# Tuning a minibinder against an integron gene cassette protein

The target is a bacterial integron gene cassette protein.

Target sequence: MRFKRATATEERLKRLARSIESLAGRDAAQIREAERMSALRGSAAAELHASCADFVGSVNRLLSKPLVELGPAEFLPASFRDPGNNVFQINFSGRMLHMEFRATDTLTSTDDFRIPYIIEGKIRCLNQQMLDQVLIPETLLFCCLESGGYTWLTFDPRIHRVTPFDREFLVVVMERLV

Starting binder: MNEKIIAKVRRILKNILPDSDAEEIIEKAKRKGLDSREEIIEFIKKELEKYEKENGGIDFKMLYRALERL

In silico complex, binder last:
Amino acid sequence: MRFKRATATEERLKRLARSIESLAGRDAAQIREAERMSALRGSAAAELHASCADFVGSVNRLLSKPLVELGPAEFLPASFRDPGNNVFQINFSGRMLHMEFRATDTLTSTDDFRIPYIIEGKIRCLNQQMLDQVLIPETLLFCCLESGGYTWLTFDPRIHRVTPFDREFLVVVMERLV
Amino acid sequence: MNEKIIAKVRRILKNILPDSDAEEIIEKAKRKGLDSREEIIEFIKKELEKYEKENGGIDFKMLYRALERL
């Protein structure tokens, strides 16, 4: 009787040890995945900034002096805030393209926008007279997962139109501001 | 005046800041119990200076101009 009870306790200890190791392994994998996602979001935000900087640079090279300004002037993957908000702005002649974005869960989507995204944001175009207005139109901004990486998409919920965030998008937006 | 100024400040801030950042600044002003237009605007300017530092030189020239006209 005592021998059988001691053997049963040892088997319970062995199962407990395996369970503890399994929990530790899942925790380690969870940490590695979180670190990978954090790096991916930082890289995506830095690429978004680089796209804005390339656009601003291209416009300024066509001007007699650099009249278009990107804020912040520098942005690295480590500059990405999570938790919290991130803001980019393109400024010229009392006009602003305002961009704000933040980290979300990787499986997030909505009824209107079904593509999974890891960063969500908004784009506003405004001038000095619009700053005290209640309803300024917004375009939504998403960093969406795709195989092996990410892509930046814009979404207009009023007409359900998805377009890439690229140079052509920025040209169209800037033309409407002028 | 107090409620009117706060509402106008909130509107201006939300157009150029993320909503949560704008509301945080407004809540700080309310906790301070600021009553006059001048006290509220001065406090908001100080909070924007902190925000500017934290966000790598975001230009708030348009915000400051709008606040001065309140």

Every structure and binding outcome here is a computer prediction, not a laboratory measurement.

## Candidate 1: G56I and M62S

Binder G56, in a loop, only grazes the target. M62, in helix 4, nestles against target G94, M96, L126, N127, Q128 and L131, with a backbone hydrogen bond to Q128.

Predicted binding falls far below that of the starting design, which remains our template, the best design so far. No reliable complex emerges. Serine probably cannot fill methionine's greasy niche, though losing a flexible glycine could also hurt.

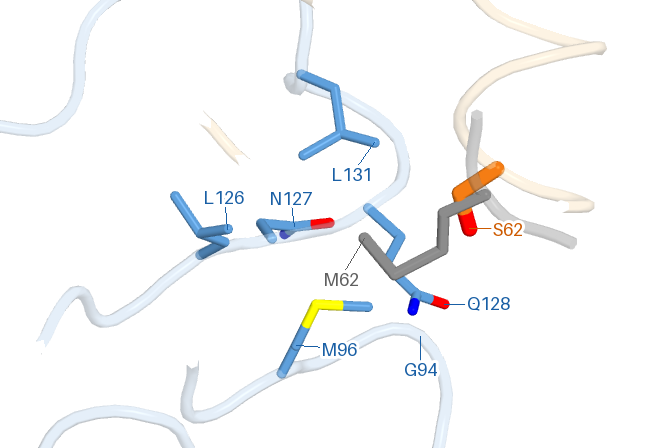
M62S beside target M96, L126, Q128 and L131, with the old side chain gray, the new one orange and target residues blue. Here and below, any dashes link polar atoms that lie close in one sampled model; the text goes by what most predictions agree on, which may be fewer bonds.

## Candidate 2: E42A and M62L

Binder E42, in helix 3, has no lasting contact with the target. M62 keeps a hydrophobic side chain this time, facing target M96, L126 and L131.

The computed call is that binding is sharply down, with no convincing pose, and both mutations are dropped. Shorter, branched leucine may fit poorly where methionine can bend, although E42A could share the blame.

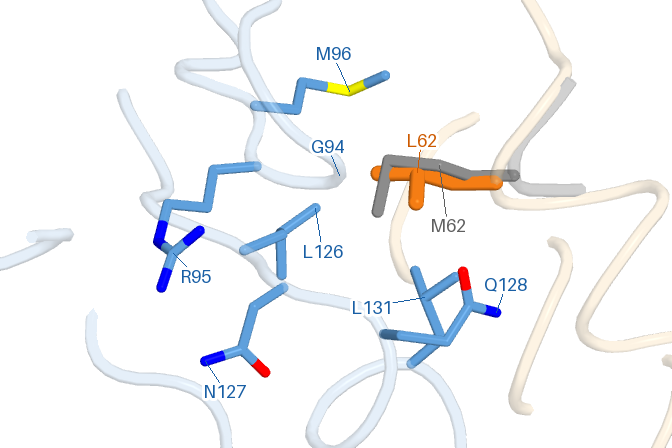
M62L with target M96, L126, Q128 and L131.

## Candidate 3: R11F and E54D

Binder R11, in helix 1, lies against target D132, Q133 and V134. E54, in helix 3, hydrogen-bonds through its backbone to target R81.

The predicted verdict is essentially unchanged binding, so the template stays. F11 keeps arginine's neighbors and adds target L135, while D54 only brushes R81. Binder I12 gains contact with target L131, but I16 loses target M96. The gains and losses may simply cancel.

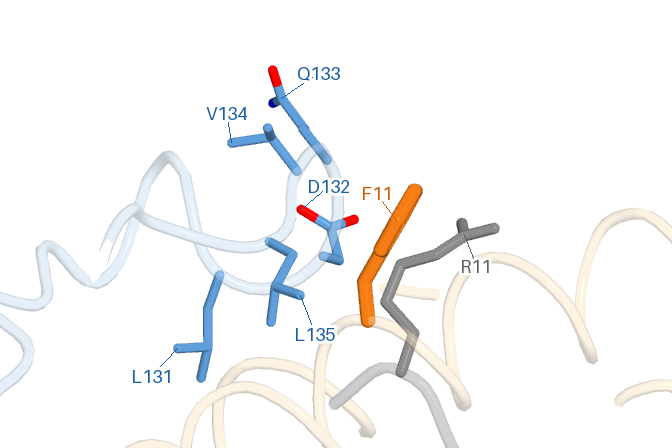
R11F with target D132, Q133, V134 and L135.

## Candidate 4: I12Y, I16N and G56R

In binder helix 1, I12 rests on target D132, while I16 covers target M96 and L131 and makes a backbone hydrogen bond to H98. G56 sits at the fringe.

Our calculations indicate that the trio strongly disfavors complex formation, leaving no dependable pose, and it is discarded. Putting polar asparagine on a hydrophobic patch is a plausible cause, but the three effects cannot be separated.

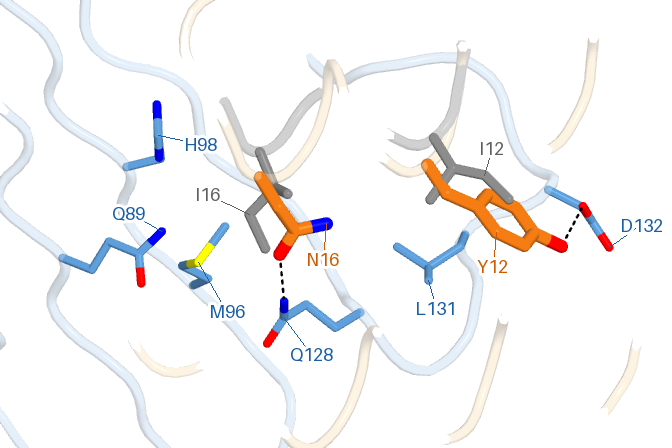
I16N and I12Y with target M96, H98, L131 and D132.

## Candidate 5: N15R

Binder N15, in helix 1, hydrogen-bonds to the backbone of target L131 and Q133 and leans on L131 and I136.

Of the template and the variant, the better predicted binder is the variant, which becomes the new template. R15 lies along target L126, L131 and I136, hydrogen-bonds to the backbone of Q133 and V134, and uses its own backbone to bond with R124. Arginine likely suits this spot because its long stem covers hydrophobic surface while its tip reaches backbone carbonyls.

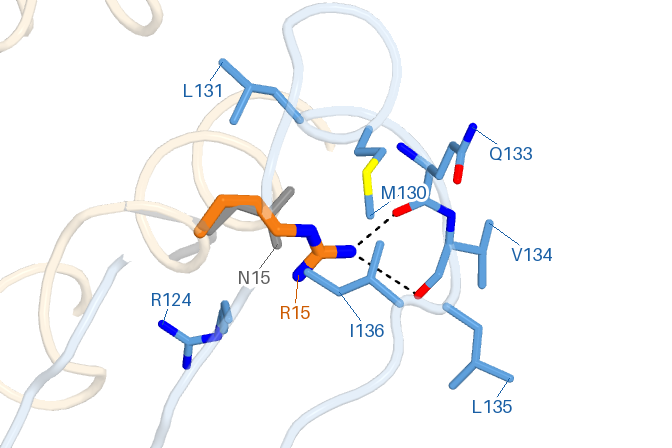
N15R with target R124, L131, Q133, V134 and I136.

## Candidate 6: R11K

In the current template, binder R11 hydrogen-bonds to the backbone of target D132 and presses against D132 and V134.

This entry is a large predicted regression and is set aside. K11 keeps the hydrogen bond but loses the packing, and binder R15 and A66 lose target L126 and L131, respectively. Charge alone is evidently not enough. Since phenylalanine was tolerated in an earlier pairing, a broad, flat side chain may be what counts.

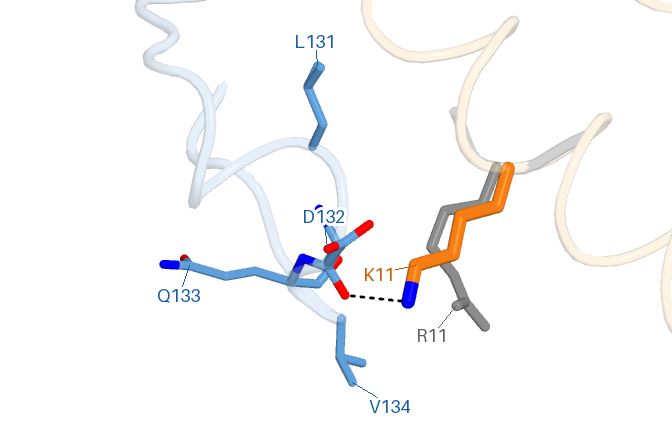
R11K with target D132, Q133 and V134.

## Candidate 7: M62T

This time binder M62 changes alone, at its seat among target M96, L126, N127, Q128 and L131.

The model's call is a steep drop in binding, with no credible complex, so methionine stays. Serine, leucine and threonine all lack its unbranched reach, which suggests that this niche needs a long, pliable hydrophobic side chain.

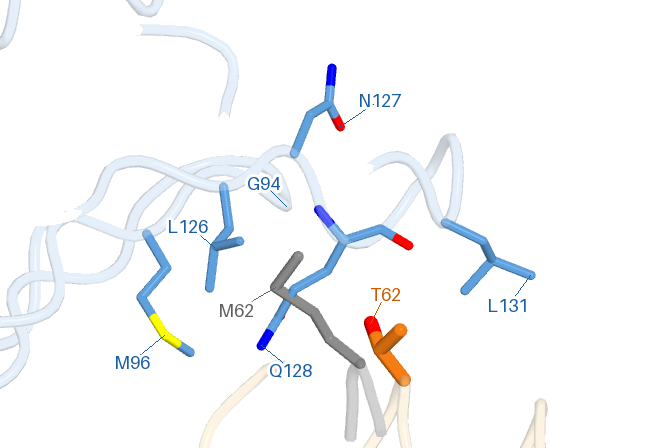
M62T with target M96, L126, N127, Q128 and L131.

## Candidate 8: A66G

Binder A66, one turn along helix 4 from M62, sets its methyl group against target L131.

The computed verdict is greatly reduced binding. No trustworthy pose is found, and the template keeps alanine. Glycine removes the methyl group and tends to destabilize helices, and either effect could explain the loss.

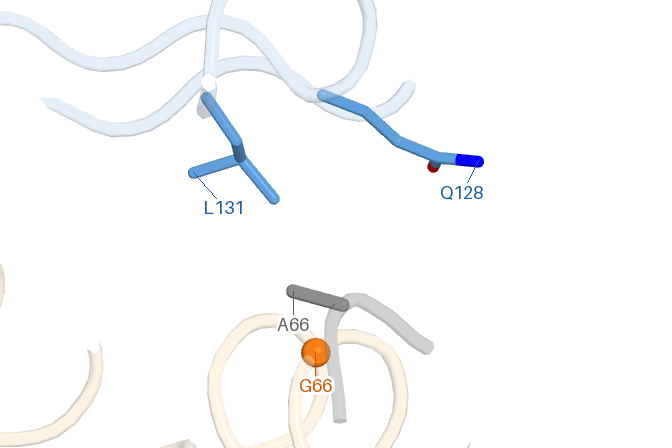
A66G with target Q128 and L131.

## Candidate 9: E49K, E54R and I58L

Binder E49 and E54, both in helix 3, make no sustained target contact in this template. I58, in the following loop, touches target V87.

Our calculations indicate that these mutations favor complex formation, and all three enter the template. L58 spreads across target G71, V87 and Q89, while K49 stays clear of the target and R54 only skims R81. Leucine may fit this strand surface better, but the charge reversals could also contribute.

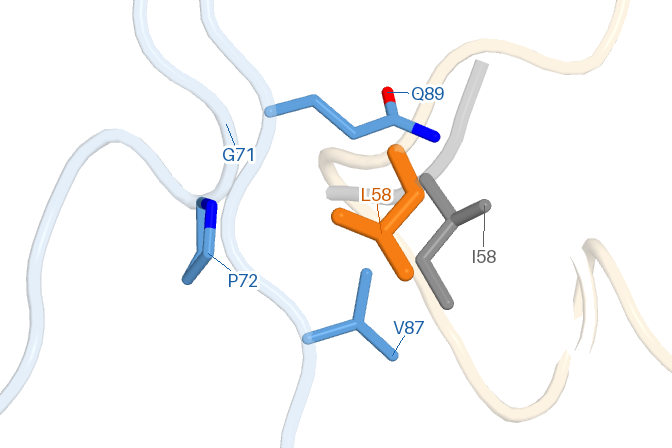
I58L with target G71, P72, V87 and Q89.

## Candidate 10: L58S

Binder L58, lying over target G71, V87 and Q89, becomes a small polar residue.

Between the two, the template is the far better predicted binder and is retained. S58 hardly reaches target Q89, and binder R11 and I12 lose contacts around target D132. A new salt bridge from binder R69 to D132 does not compensate. Hydrophobic bulk at position 58 probably helps seat the whole binder.

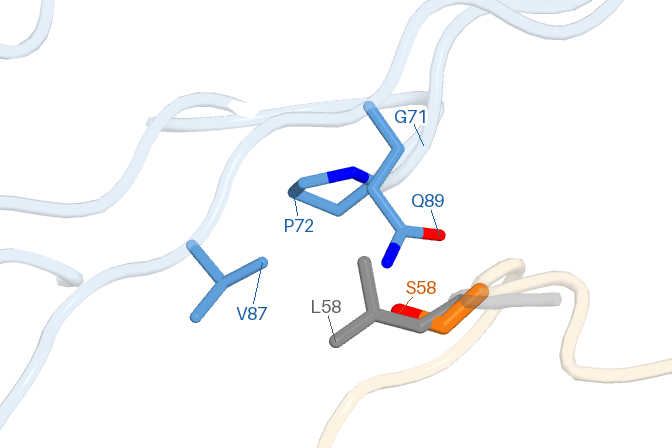
L58S with target G71, V87 and Q89.

## Candidate 11: N55L

Binder N55 sits in the loop after helix 3, in glancing contact with target R81.

This entry is a major step back in predicted binding, with no reliable pose, so it is rejected. So light a contact does not explain the result. Asparagine may support the loop's shape, and it can hydrogen-bond to R81, as it does in some of these models, whereas leucine's side chain cannot.

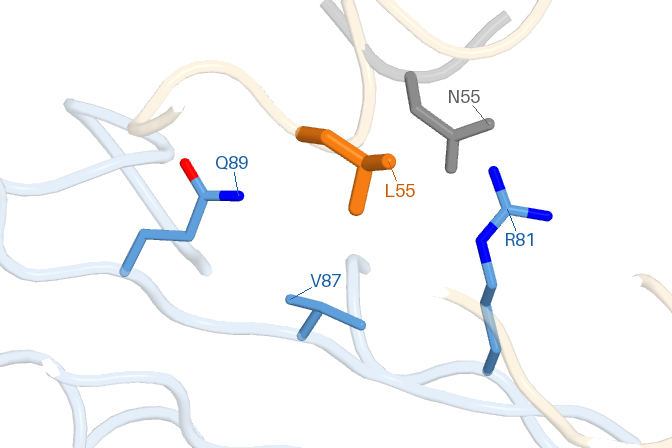
N55L laid onto the earlier design's pose, with target R81, V87 and Q89.

## Candidate 12: K8R and L17I

Binder K8, in helix 1, has no persistent partner on the target. L17, in the next loop, just brushes target E100.

The call is that predicted binding is up, and the pair joins the template. R8 forms a salt bridge with target D132. I17 remains marginal, although neighboring P18 regains contact with target E100. Arginine's forked tip pairs well with a carboxylate, making the bridge an appealing explanation, but neither mutation is tested alone.

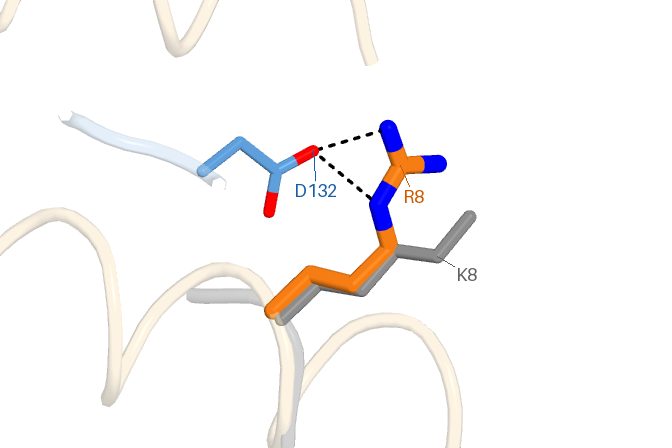
K8R with target D132.

## Candidate 13: K32E, L34F and N55L

Binder K32, in helix 2, and L34, in the loop beyond, do not engage the target. N55 now hydrogen-bonds to target R81.

The verdict is much weaker predicted binding, without a convincing complex, and the template stands. N55L did similar damage alone, so it may be enough to account for this result. That leaves little to learn about the other two mutations.

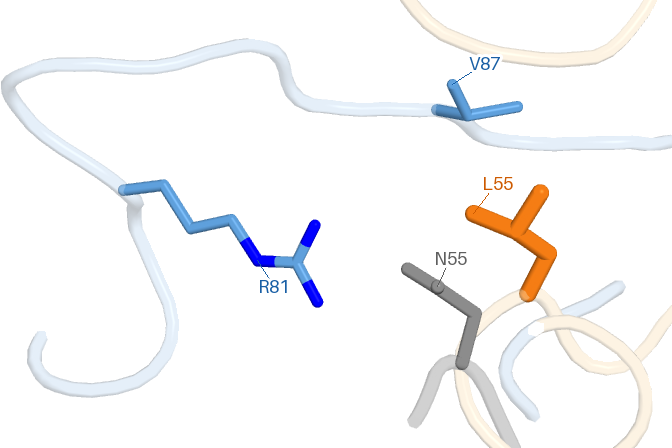
N55L placed on the earlier design's pose, with target R81 and V87.

## Candidate 14: I12Y, P18D and L63A

Binder I12 rests against target L131 and D132, and the loop residue P18 against target N85, V87 and E100. L63, in helix 4, lightly touches L131.

Our calculations indicate that this set heavily disfavors binding. It yields no dependable pose and is dropped. Aspartate would bring negative charge near target E100, tyrosine may crowd L131, and alanine could loosen the binder's core. Any of these might be responsible.

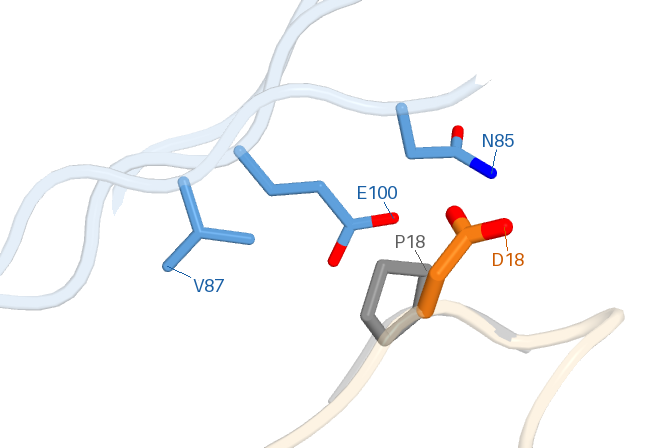
P18D laid onto the earlier design's pose, with target N85, V87 and E100.

## Candidate 15: I5V, D59N and Y64F

Binder I5, in helix 1, and Y64, in helix 4, have no stable target contacts. The loop residue D59 makes a backbone hydrogen bond to target Q89 and lies against N91.

The better predicted binder of the two is the template, which we keep. N59 preserves the Q89 bond but leaves N91, and binder I12 loses target L131. That lost packing may matter, as might subtle changes within the binder from the other mutations.

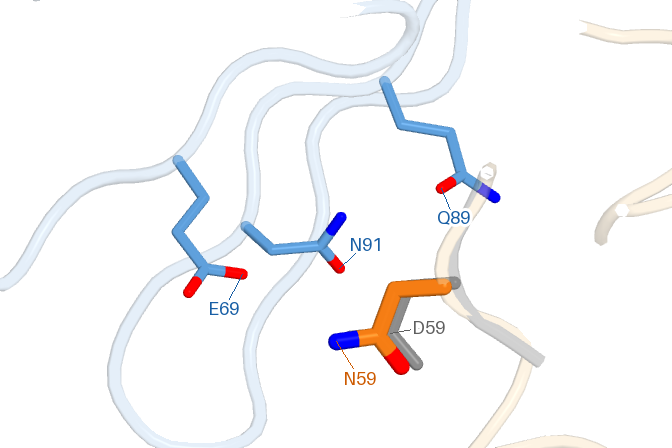
D59N with target E69, Q89 and N91.

## Candidate 16: R8W, I17V and R65Q

Binder R8 forms the salt bridge to target D132, I17 grazes target E100, and R65, in helix 4, leans on target Q128.

This entry falls far behind the template in predicted binding, with no credible pose, and is not carried forward. Tryptophan cannot make the salt bridge, and glutamine offers less reach along Q128. Both are plausible costs, though neither is isolated.

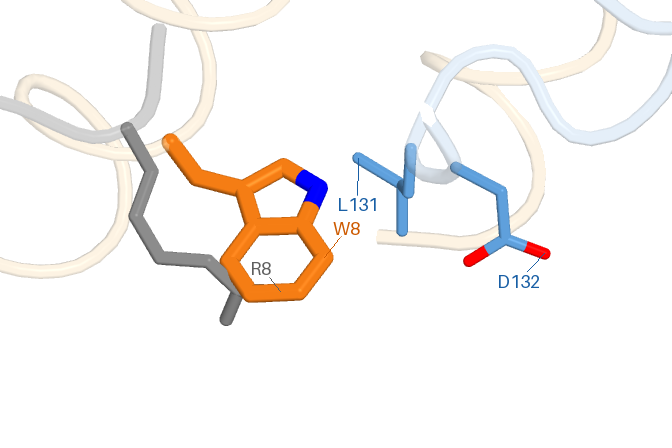
R8W with target L131 and D132.

## Candidate 17: K50E and D59N

Binder K50, in helix 3, makes no regular target contact. D59 again starts out against target Q89 and N91.

The computed call is that binding is down, so the template holds. N59 keeps both contacts and adds a hydrogen bond to target E69. However, binder R11 loses its bond to the backbone of target D132, and I12 again loses L131. Both D59N candidates fare worse, hinting that aspartate helps position the binder, although the mutation never appears alone.

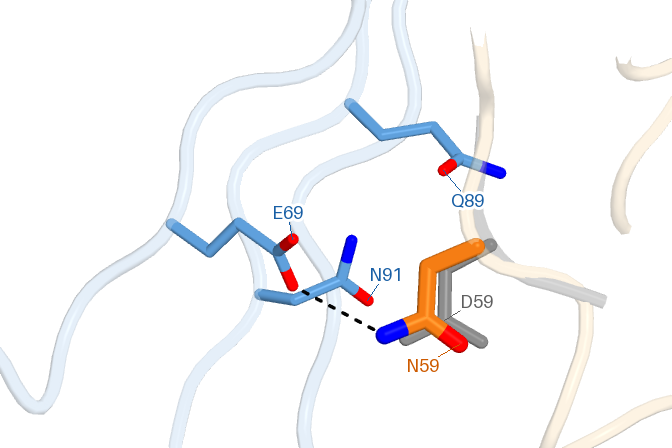
D59N alongside target E69, Q89 and N91.

## What this target wants

The best design is candidate 12, carrying K8R, N15R, L17I, E49K, E54R and I58L. It is predicted to bind far better than the starting design, with a confidently modelled interface.

Final binder: MNEKIIARVRRILKRIIPDSDAEEIIEKAKRKGLDSREEIIEFIKKELKKYEKRNGGLDFKMLYRALERL

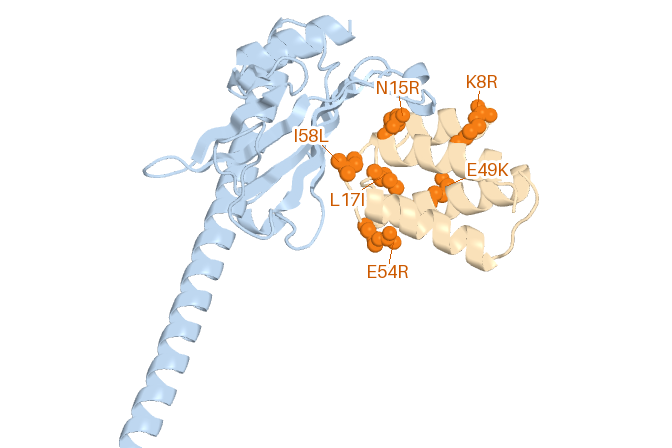
The whole final complex, with the target pale blue, the binder pale orange and side chains that differ from the start as orange spheres.

The predictions favor hydrophobic cover for the target patch around M96, L126 and L131. Binder M62 supplies a long, flexible side chain there, flanked by I12, I16 and the small methyl group of A66. Over target V87, the models favor hydrophobic bulk at binder position 58, with leucine in the best design and P18 nearby.

Along target D132 to I136, the predictions favor arginines on helix 1. R15 has the clearest support, combining packing with hydrogen bonds to the target backbone. Position 11 appears to need a broad side chain, and R8 probably helps by pairing with D132. In the binder loop facing target R81 and Q89, they favor keeping N55 and, more tentatively, D59.

The single mutations that the predictions warn against are R11K, N55L, L58S, M62T and A66G. Combined mutations also suggest caution with other replacements for M62, tyrosine at 12, a polar residue at 16 and an acid at 18.